# Fitting a nanobody to a sigma-70 region 2 domain

How does a binder grip a surface where greasy side chains sit among long, positively charged ones? This site, on a Deinococcus RNA polymerase sigma-70 region 2 domain-containing protein, mixes leucine, valine and alanine with arginine and lysine across helices and loops. The binder is a nanobody, numbered sequentially along its chain.

Target sequence: MSIVSHVELGADAPLDVHAALLHDMVASKGSDMTACIQTFHRLLFALAARYPFPDPEEAVYLALSDIRHCCPGWTSSRLPAKVWVLAVAKRRFDQVARVNPSDERC

Starting nanobody: QVQLQESGGGLVQPGGSLRLSCAASGRTISSYLMSWFRQAPGKEREFVAVAPPPGFLTFYADSVQGRFTVSRDDAKNTVYLQMNSLKPEDTAVYYCAIYSQTPLGIKVDYWGQGTQVTVSA

All structures and binding outcomes here are computed, not measured in the lab. Each candidate makes one or more replacements in the current lead, initially the starting nanobody.

## Candidate 1

Q: Binder Pro53, in CDR2, grazes the target's Lys90. Is the P53T variant predicted to bind more poorly than the current lead?

A: No, about equally, so the lead stands. Threonine makes the same marginal contact.

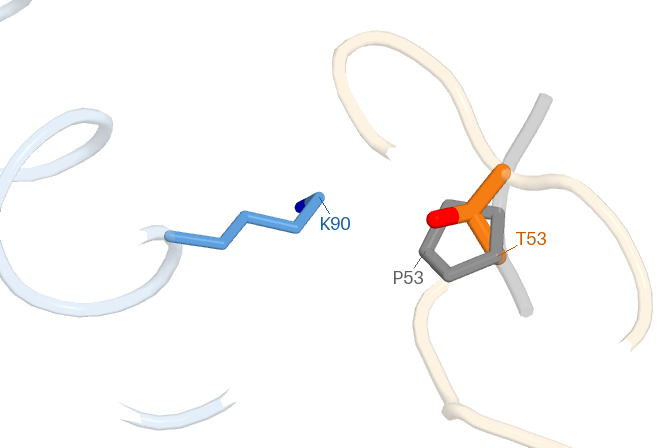
P53T beside target Lys90, with the old side chain gray, the new one orange and target residues blue. Only one of the repeated predictions is pictured each time, with dashes for its possible hydrogen bonds; some don't hold up in repeat predictions, and the text doesn't count them.

## Candidate 2

Q: In CDR3, Ser100 has no steady contact, Gln101 rests on target Arg91, and Leu104 brushes target Cys70 and Arg91. Are S100D, Q101M and L104P together favourable or unfavourable for predicted binding?

A: Favourable, and all three enter the lead. Met101 packs on target Ala87 and hydrogen-bonds through backbone to Arg91, Pro104 meets target Cys106, and Asp100 has no steady partner. Binder Pro103 and Ile106 gain packing, while Thr102 loses a hydrogen bond. Added nonpolar contact may help, but this comparison cannot divide the credit.

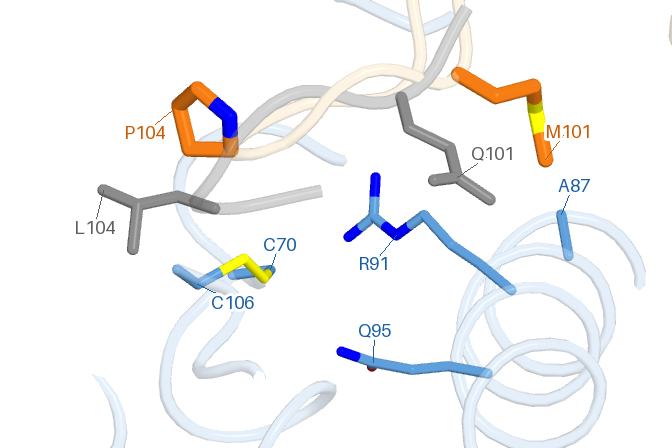
L104P and Q101M with target Cys70, Ala87, Arg91 and Cys106.

## Candidate 3

Q: Tyr99, in CDR3, lies against target Leu79 and hydrogen-bonds to the backbone of target Ser77. Can Y99D be expected to benefit binding?

A: No, it is predicted to be highly detrimental and is discarded. The model cannot place the nanobody reliably, plausibly because a short, charged side chain is a poor cover for leucine.

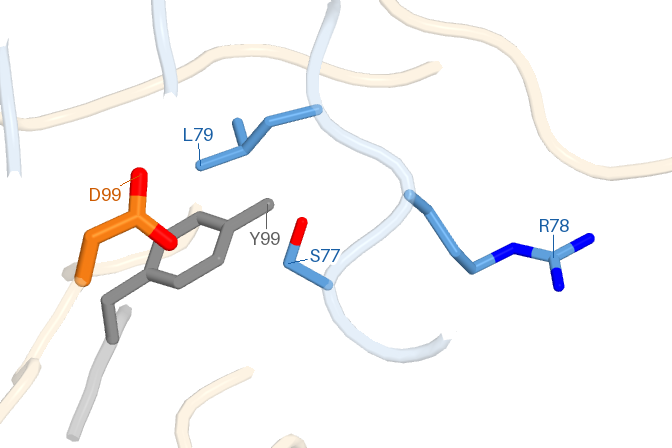
Y99D near target Ser77, Arg78 and Leu79.

## Candidate 4

Q: Phe56, in CDR2, covers target Val83, Leu86, Ala87 and Lys90. Is F56M modelled as a poorer binder?

A: No, an equivalent one, and the lead stays. Methionine covers the same residues, and binder Pro54 gains a backbone hydrogen bond to Lys90. A flexible nonpolar chain apparently serves as well as a ring.

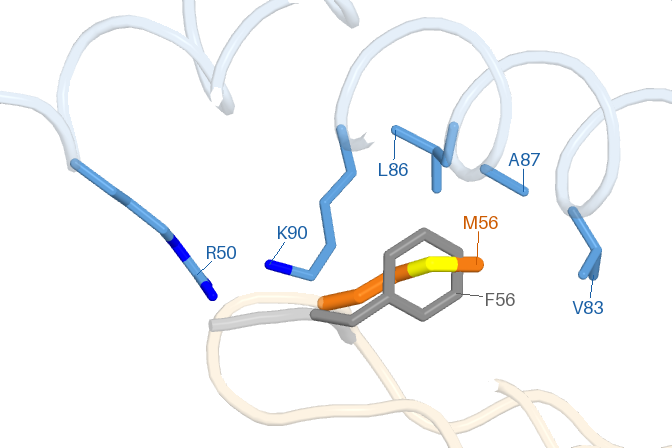
F56M with target Val83, Leu86, Ala87 and Lys90.

## Candidate 5

Q: Thr102, in CDR3, only skims target Arg91. Is T102Q favourable or unfavourable for predicted binding?

A: Unfavourable, so threonine stays. Glutamine skims Arg91 too, leaving the loss unexplained by contacts. Threonine's branched side chain may help shape the loop.

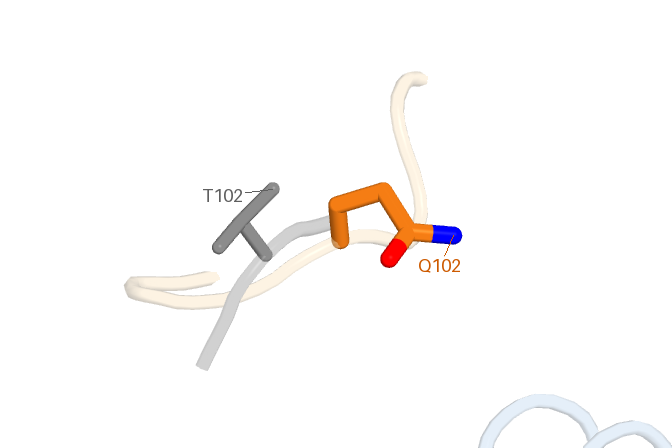
T102Q, with no target residue close enough to draw.

## Candidate 6

Q: Ile29, in CDR1, has no lasting contact with the target. Can I29V be regarded as beneficial for modelled binding?

A: No, it is inconsequential and is not kept. Valine also stays clear of the interface.

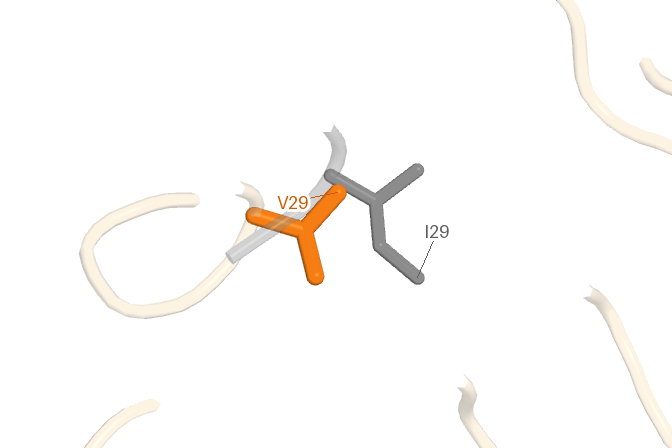
I29V, with no target residue near enough to show.

## Candidate 7

Q: Leu57, in CDR2, leans on target Arg50. Is L57S predicted to be a poorer binder?

A: Yes, and it is dropped. Serine hardly reaches Arg50, and binder Met101 slips off target Ala87. Arginine's stem is nonpolar and probably suits a larger, greasier neighbour.

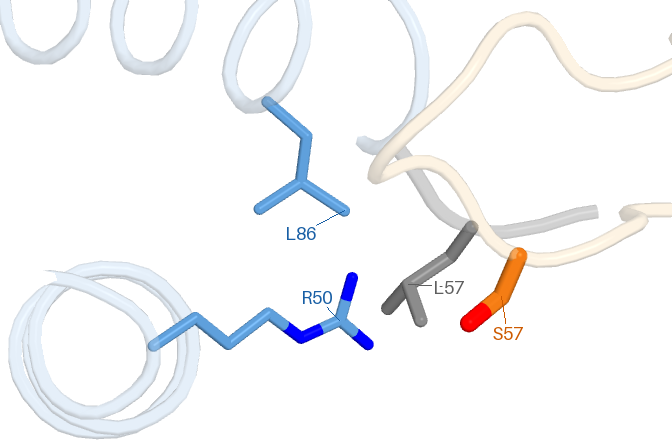
L57S near target Arg50 and Leu86.

## Candidate 8

Q: Lys107, in CDR3, has no steady target partner. Is K107Y favourable or unfavourable for computed binding?

A: Neither; it looks neutral, and lysine stays. Tyrosine settles against target Ser76, but a ring touching a small polar residue may add little.

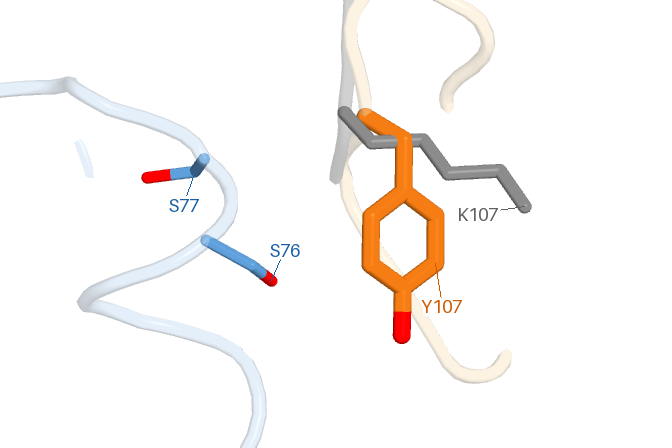
K107Y beside target Ser76 and Ser77.

## Candidate 9

Q: Binder Met101 packs on target Ala87 and has a backbone hydrogen bond to Arg91. Can the reversion M101Q be expected to help binding?

A: No, it is predicted to be detrimental, so methionine remains. Glutamine keeps the hydrogen bond but loses Ala87. This isolates one replacement from candidate 2 and suggests that methionine's nonpolar character matters.

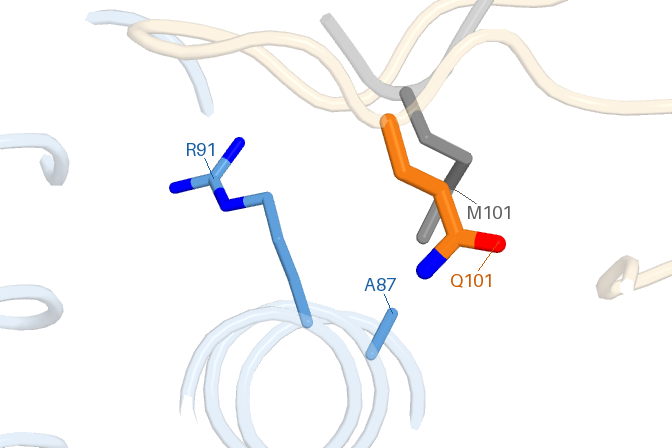
M101Q with target Ala87 and Arg91.

## Candidate 10

Q: Binder Pro53 now packs on target Lys90, Leu57 on Arg50, and Tyr99 on Leu79, with its hydrogen bond to Ser77. Is the P53L, L57F, Y99I variant a poorer predicted binder?

A: No, an equivalent one, and the lead holds. Leu53 keeps Lys90, while Phe57 spreads over target Ala46, Leu47, Arg50 and Leu86. Ile99 keeps Leu79 but not the hydrogen bond, and binder Gly105 loses its bond to target Arg91. Gains and losses may cancel.

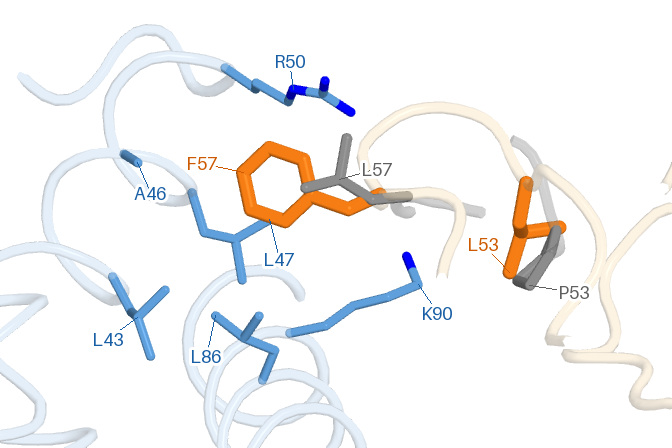
L57F and P53L with target Ala46, Leu47, Arg50, Leu86 and Lys90.

## Candidate 11

Q: Pro103, in CDR3, sits against target Arg91. Is P103R favourable or unfavourable for predicted binding?

A: Favourable, and it joins the lead. Arg103 makes a backbone hydrogen bond to Arg91. Binder Pro104 gains packing on target Asp66 and Arg91, and Ile106 a backbone bond to target Trp84, although Met101 leaves Ala87 and Gly105 loses its Arg91 bond. Removing proline's constraint may let the loop seat better.

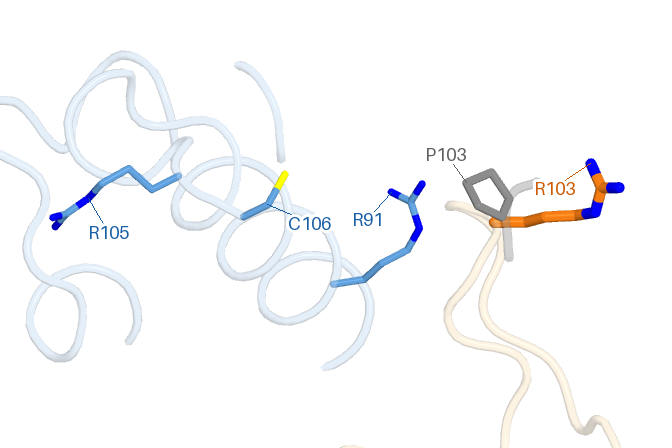
P103R near target Arg91, Arg105 and Cys106.

## Candidate 12

Q: Binder Ser35, in CDR1, grazes target Leu79, Phe56 covers Leu86, Ala87 and Lys90, and Arg103 bonds to Arg91. Can S35I, F56L and R103S together be expected to benefit binding?

A: No, the set is predicted to be detrimental and is dropped. Ile35 packs on Leu79 while binder Phe47 loses it, suggesting competition for space. Leu56 trades Ala87 for target Leu47. Ser103 keeps the backbone bond, but binder Pro104 loses its packing on Asp66 and Arg91. No single cause is isolated.

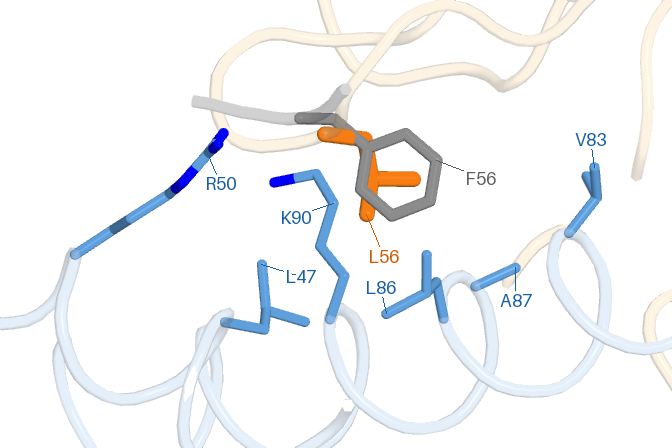
F56L with target Leu47, Leu86, Ala87 and Lys90.

## Candidate 13

Q: Binder Leu33 brushes target Leu79 and Ala87, Phe56 covers Leu86, Ala87 and Lys90, and Phe59 covers Val83 and Leu86. Is the L33V, F56M, F59D variant modelled as a poorer binder?

A: Yes, far poorer, and it is discarded. Val33 and Met56 keep their predecessors' contacts, but Asp59 abandons Val83 and Leu86 for target Pro80. Since F56M alone was neutral earlier, the charge beside this greasy patch is the likeliest cause, though it is not tested separately.

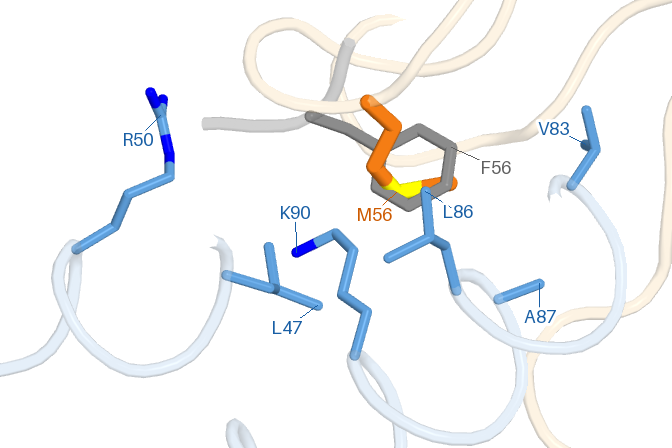
F56M with target Val83, Leu86, Ala87 and Lys90.

## Candidate 14

Q: Binder Thr102 now has a backbone hydrogen bond to target Arg91. Is T102S favourable or unfavourable for predicted binding?

A: Unfavourable, so threonine stays. Serine loses the bond and merely grazes target Glu104, while binder Pro104 and Ile106 shift their contacts. Glutamine and serine both lack threonine's branching near the backbone, which may steady the loop.

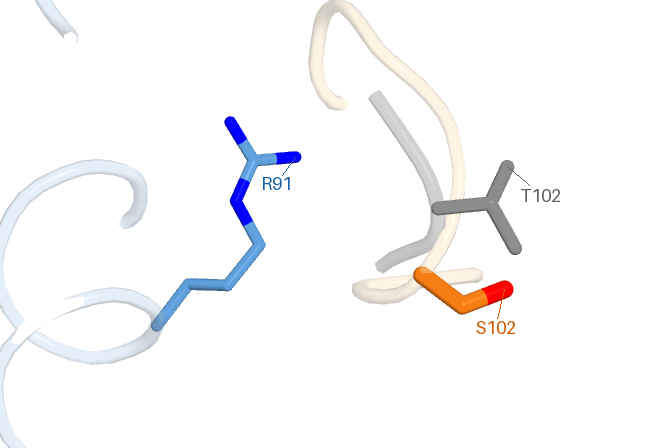
T102S beside target Arg91.

## Candidate 15

Q: Binder Tyr99 packs on target Ser77 and Leu79, still bonding to the Ser77 backbone. Can Y99D be expected to benefit binding in this lead?

A: No, it is again predicted to be highly detrimental and is dropped. No dependable complex emerges, so the altered CDR3 apparently cannot offset a charge here.

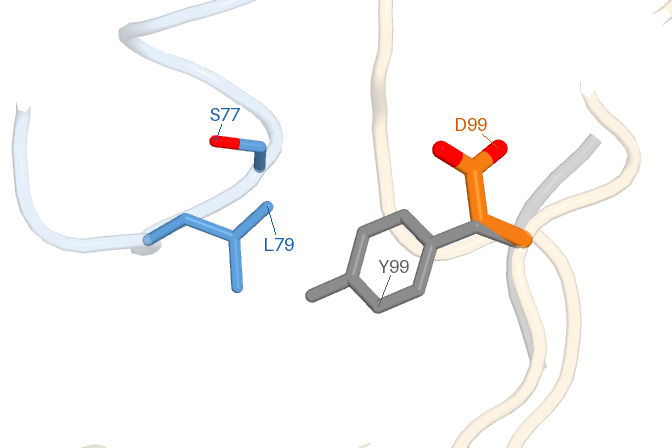
Y99D near target Ser77 and Leu79.

## Candidate 16

Q: In CDR3, Gly105 lightly touches target Cys70 and Trp84, while Lys107 and Val108 skim Ser77. Is the G105S, K107G, V108T variant a poorer predicted binder?

A: Yes, and the lead stands. Ser105 and Gly107 make only glancing contacts. Thr108 hydrogen-bonds to the backbone of target Ser76 and Ser77, but binder Ile106 loses target Ala87 and Arg91. The new bonds may not repay the lost packing.

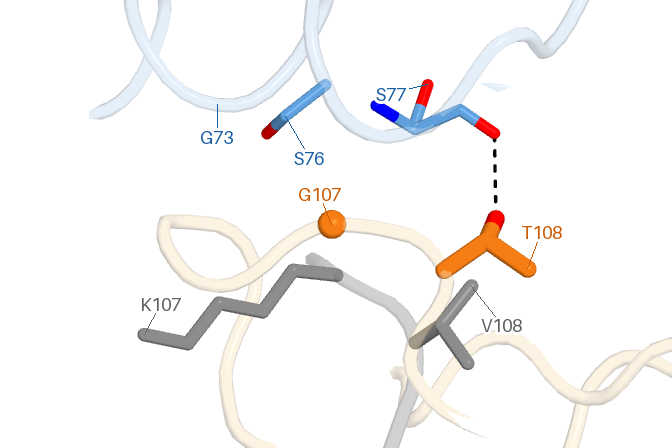
K107G and V108T with target Gly73, Ser76 and Ser77.

## Candidate 17

Q: Binder Tyr99 holds target Ser77 and Leu79 as before. Is Y99N favourable or unfavourable for computed binding?

A: Unfavourable, though less so than aspartate, and tyrosine stays. Asparagine keeps the hydrogen bond and Leu79 contact but loses packing on Ser77, and binder Ile106 loses its bond to target Trp84. Given isoleucine's tolerance in candidate 10, nonpolar bulk probably matters more here than the hydrogen bond.

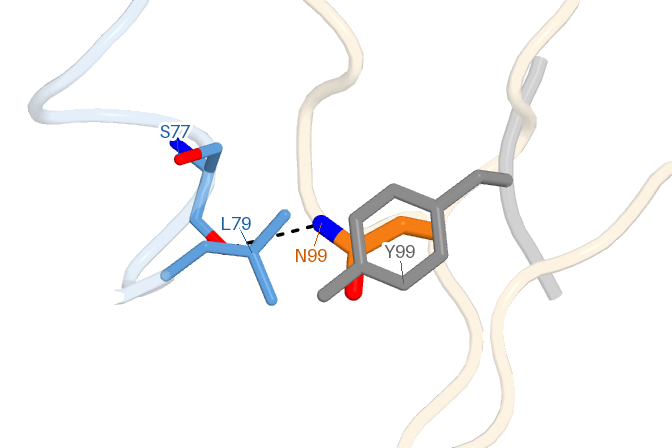
Y99N beside target Ser77 and Leu79.

## Candidate 18

Q: Pro52, in CDR2, has no steady target contact. Can P52F be regarded as beneficial for predicted binding?

A: Yes, and it enters the lead. Phe52 covers target Val83, Leu86, Ala87 and Lys90, taking the last three from binder Phe56, while binder Val50 gains Val83. The ring may fit this nonpolar helix face better from its new position.

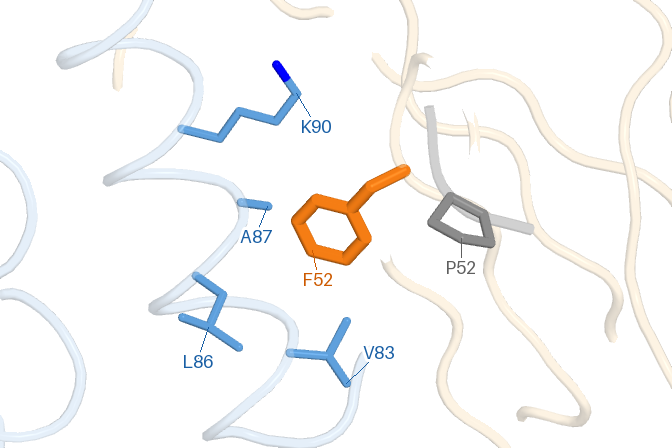
P52F with target Val83, Leu86, Ala87 and Lys90.

## What this target wants

The best design carries P52F, S100D, Q101M, P103R and L104P. Its interface is modelled confidently, and it is predicted to bind far better than the start.

Final nanobody: QVQLQESGGGLVQPGGSLRLSCAASGRTISSYLMSWFRQAPGKEREFVAVAFPPGFLTFYADSVQGRFTVSRDDAKNTVYLQMNSLKPEDTAVYYCAIYDMTRPGIKVDYWGQGTQVTVSA

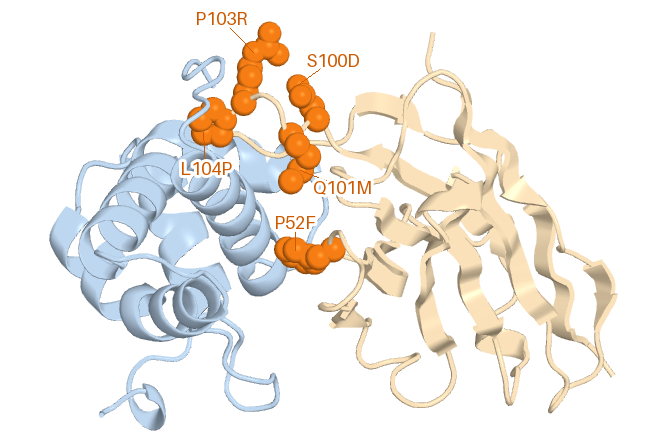
The whole final complex, with the target pale blue, the binder pale orange and side chains that differ from the start as orange spheres.

The predictions favour nonpolar cover for the target's Val83, Leu86, Ala87 and Lys90, supplied chiefly by binder Phe52 and Phe59. Binder Phe56 and Leu57 rest on target Arg50, and position 57 seems to need bulk. Around target Ser77 to Pro80, they favour a large, uncharged residue such as Tyr99, alongside the framework's Phe37, Phe47 and Trp111.

In CDR3, they favour methionine over glutamine at 101, threonine at 102 and arginine over proline at 103. In the final model, binder Arg103 forms a salt bridge with target Asp103, despite the nearby positive charge of target Arg105. Binder Pro104 and Ile106 pack around target Arg91, and Ile106 bonds through backbone to Trp84.

The predictions argue against aspartate or asparagine at binder position 99, serine at 57, glutamine or serine at 102 and, less certainly, aspartate at 59. Although the site is rich in positive charge, acidic side chains appear to be poor substitutes for the rings that cover its greasy patches.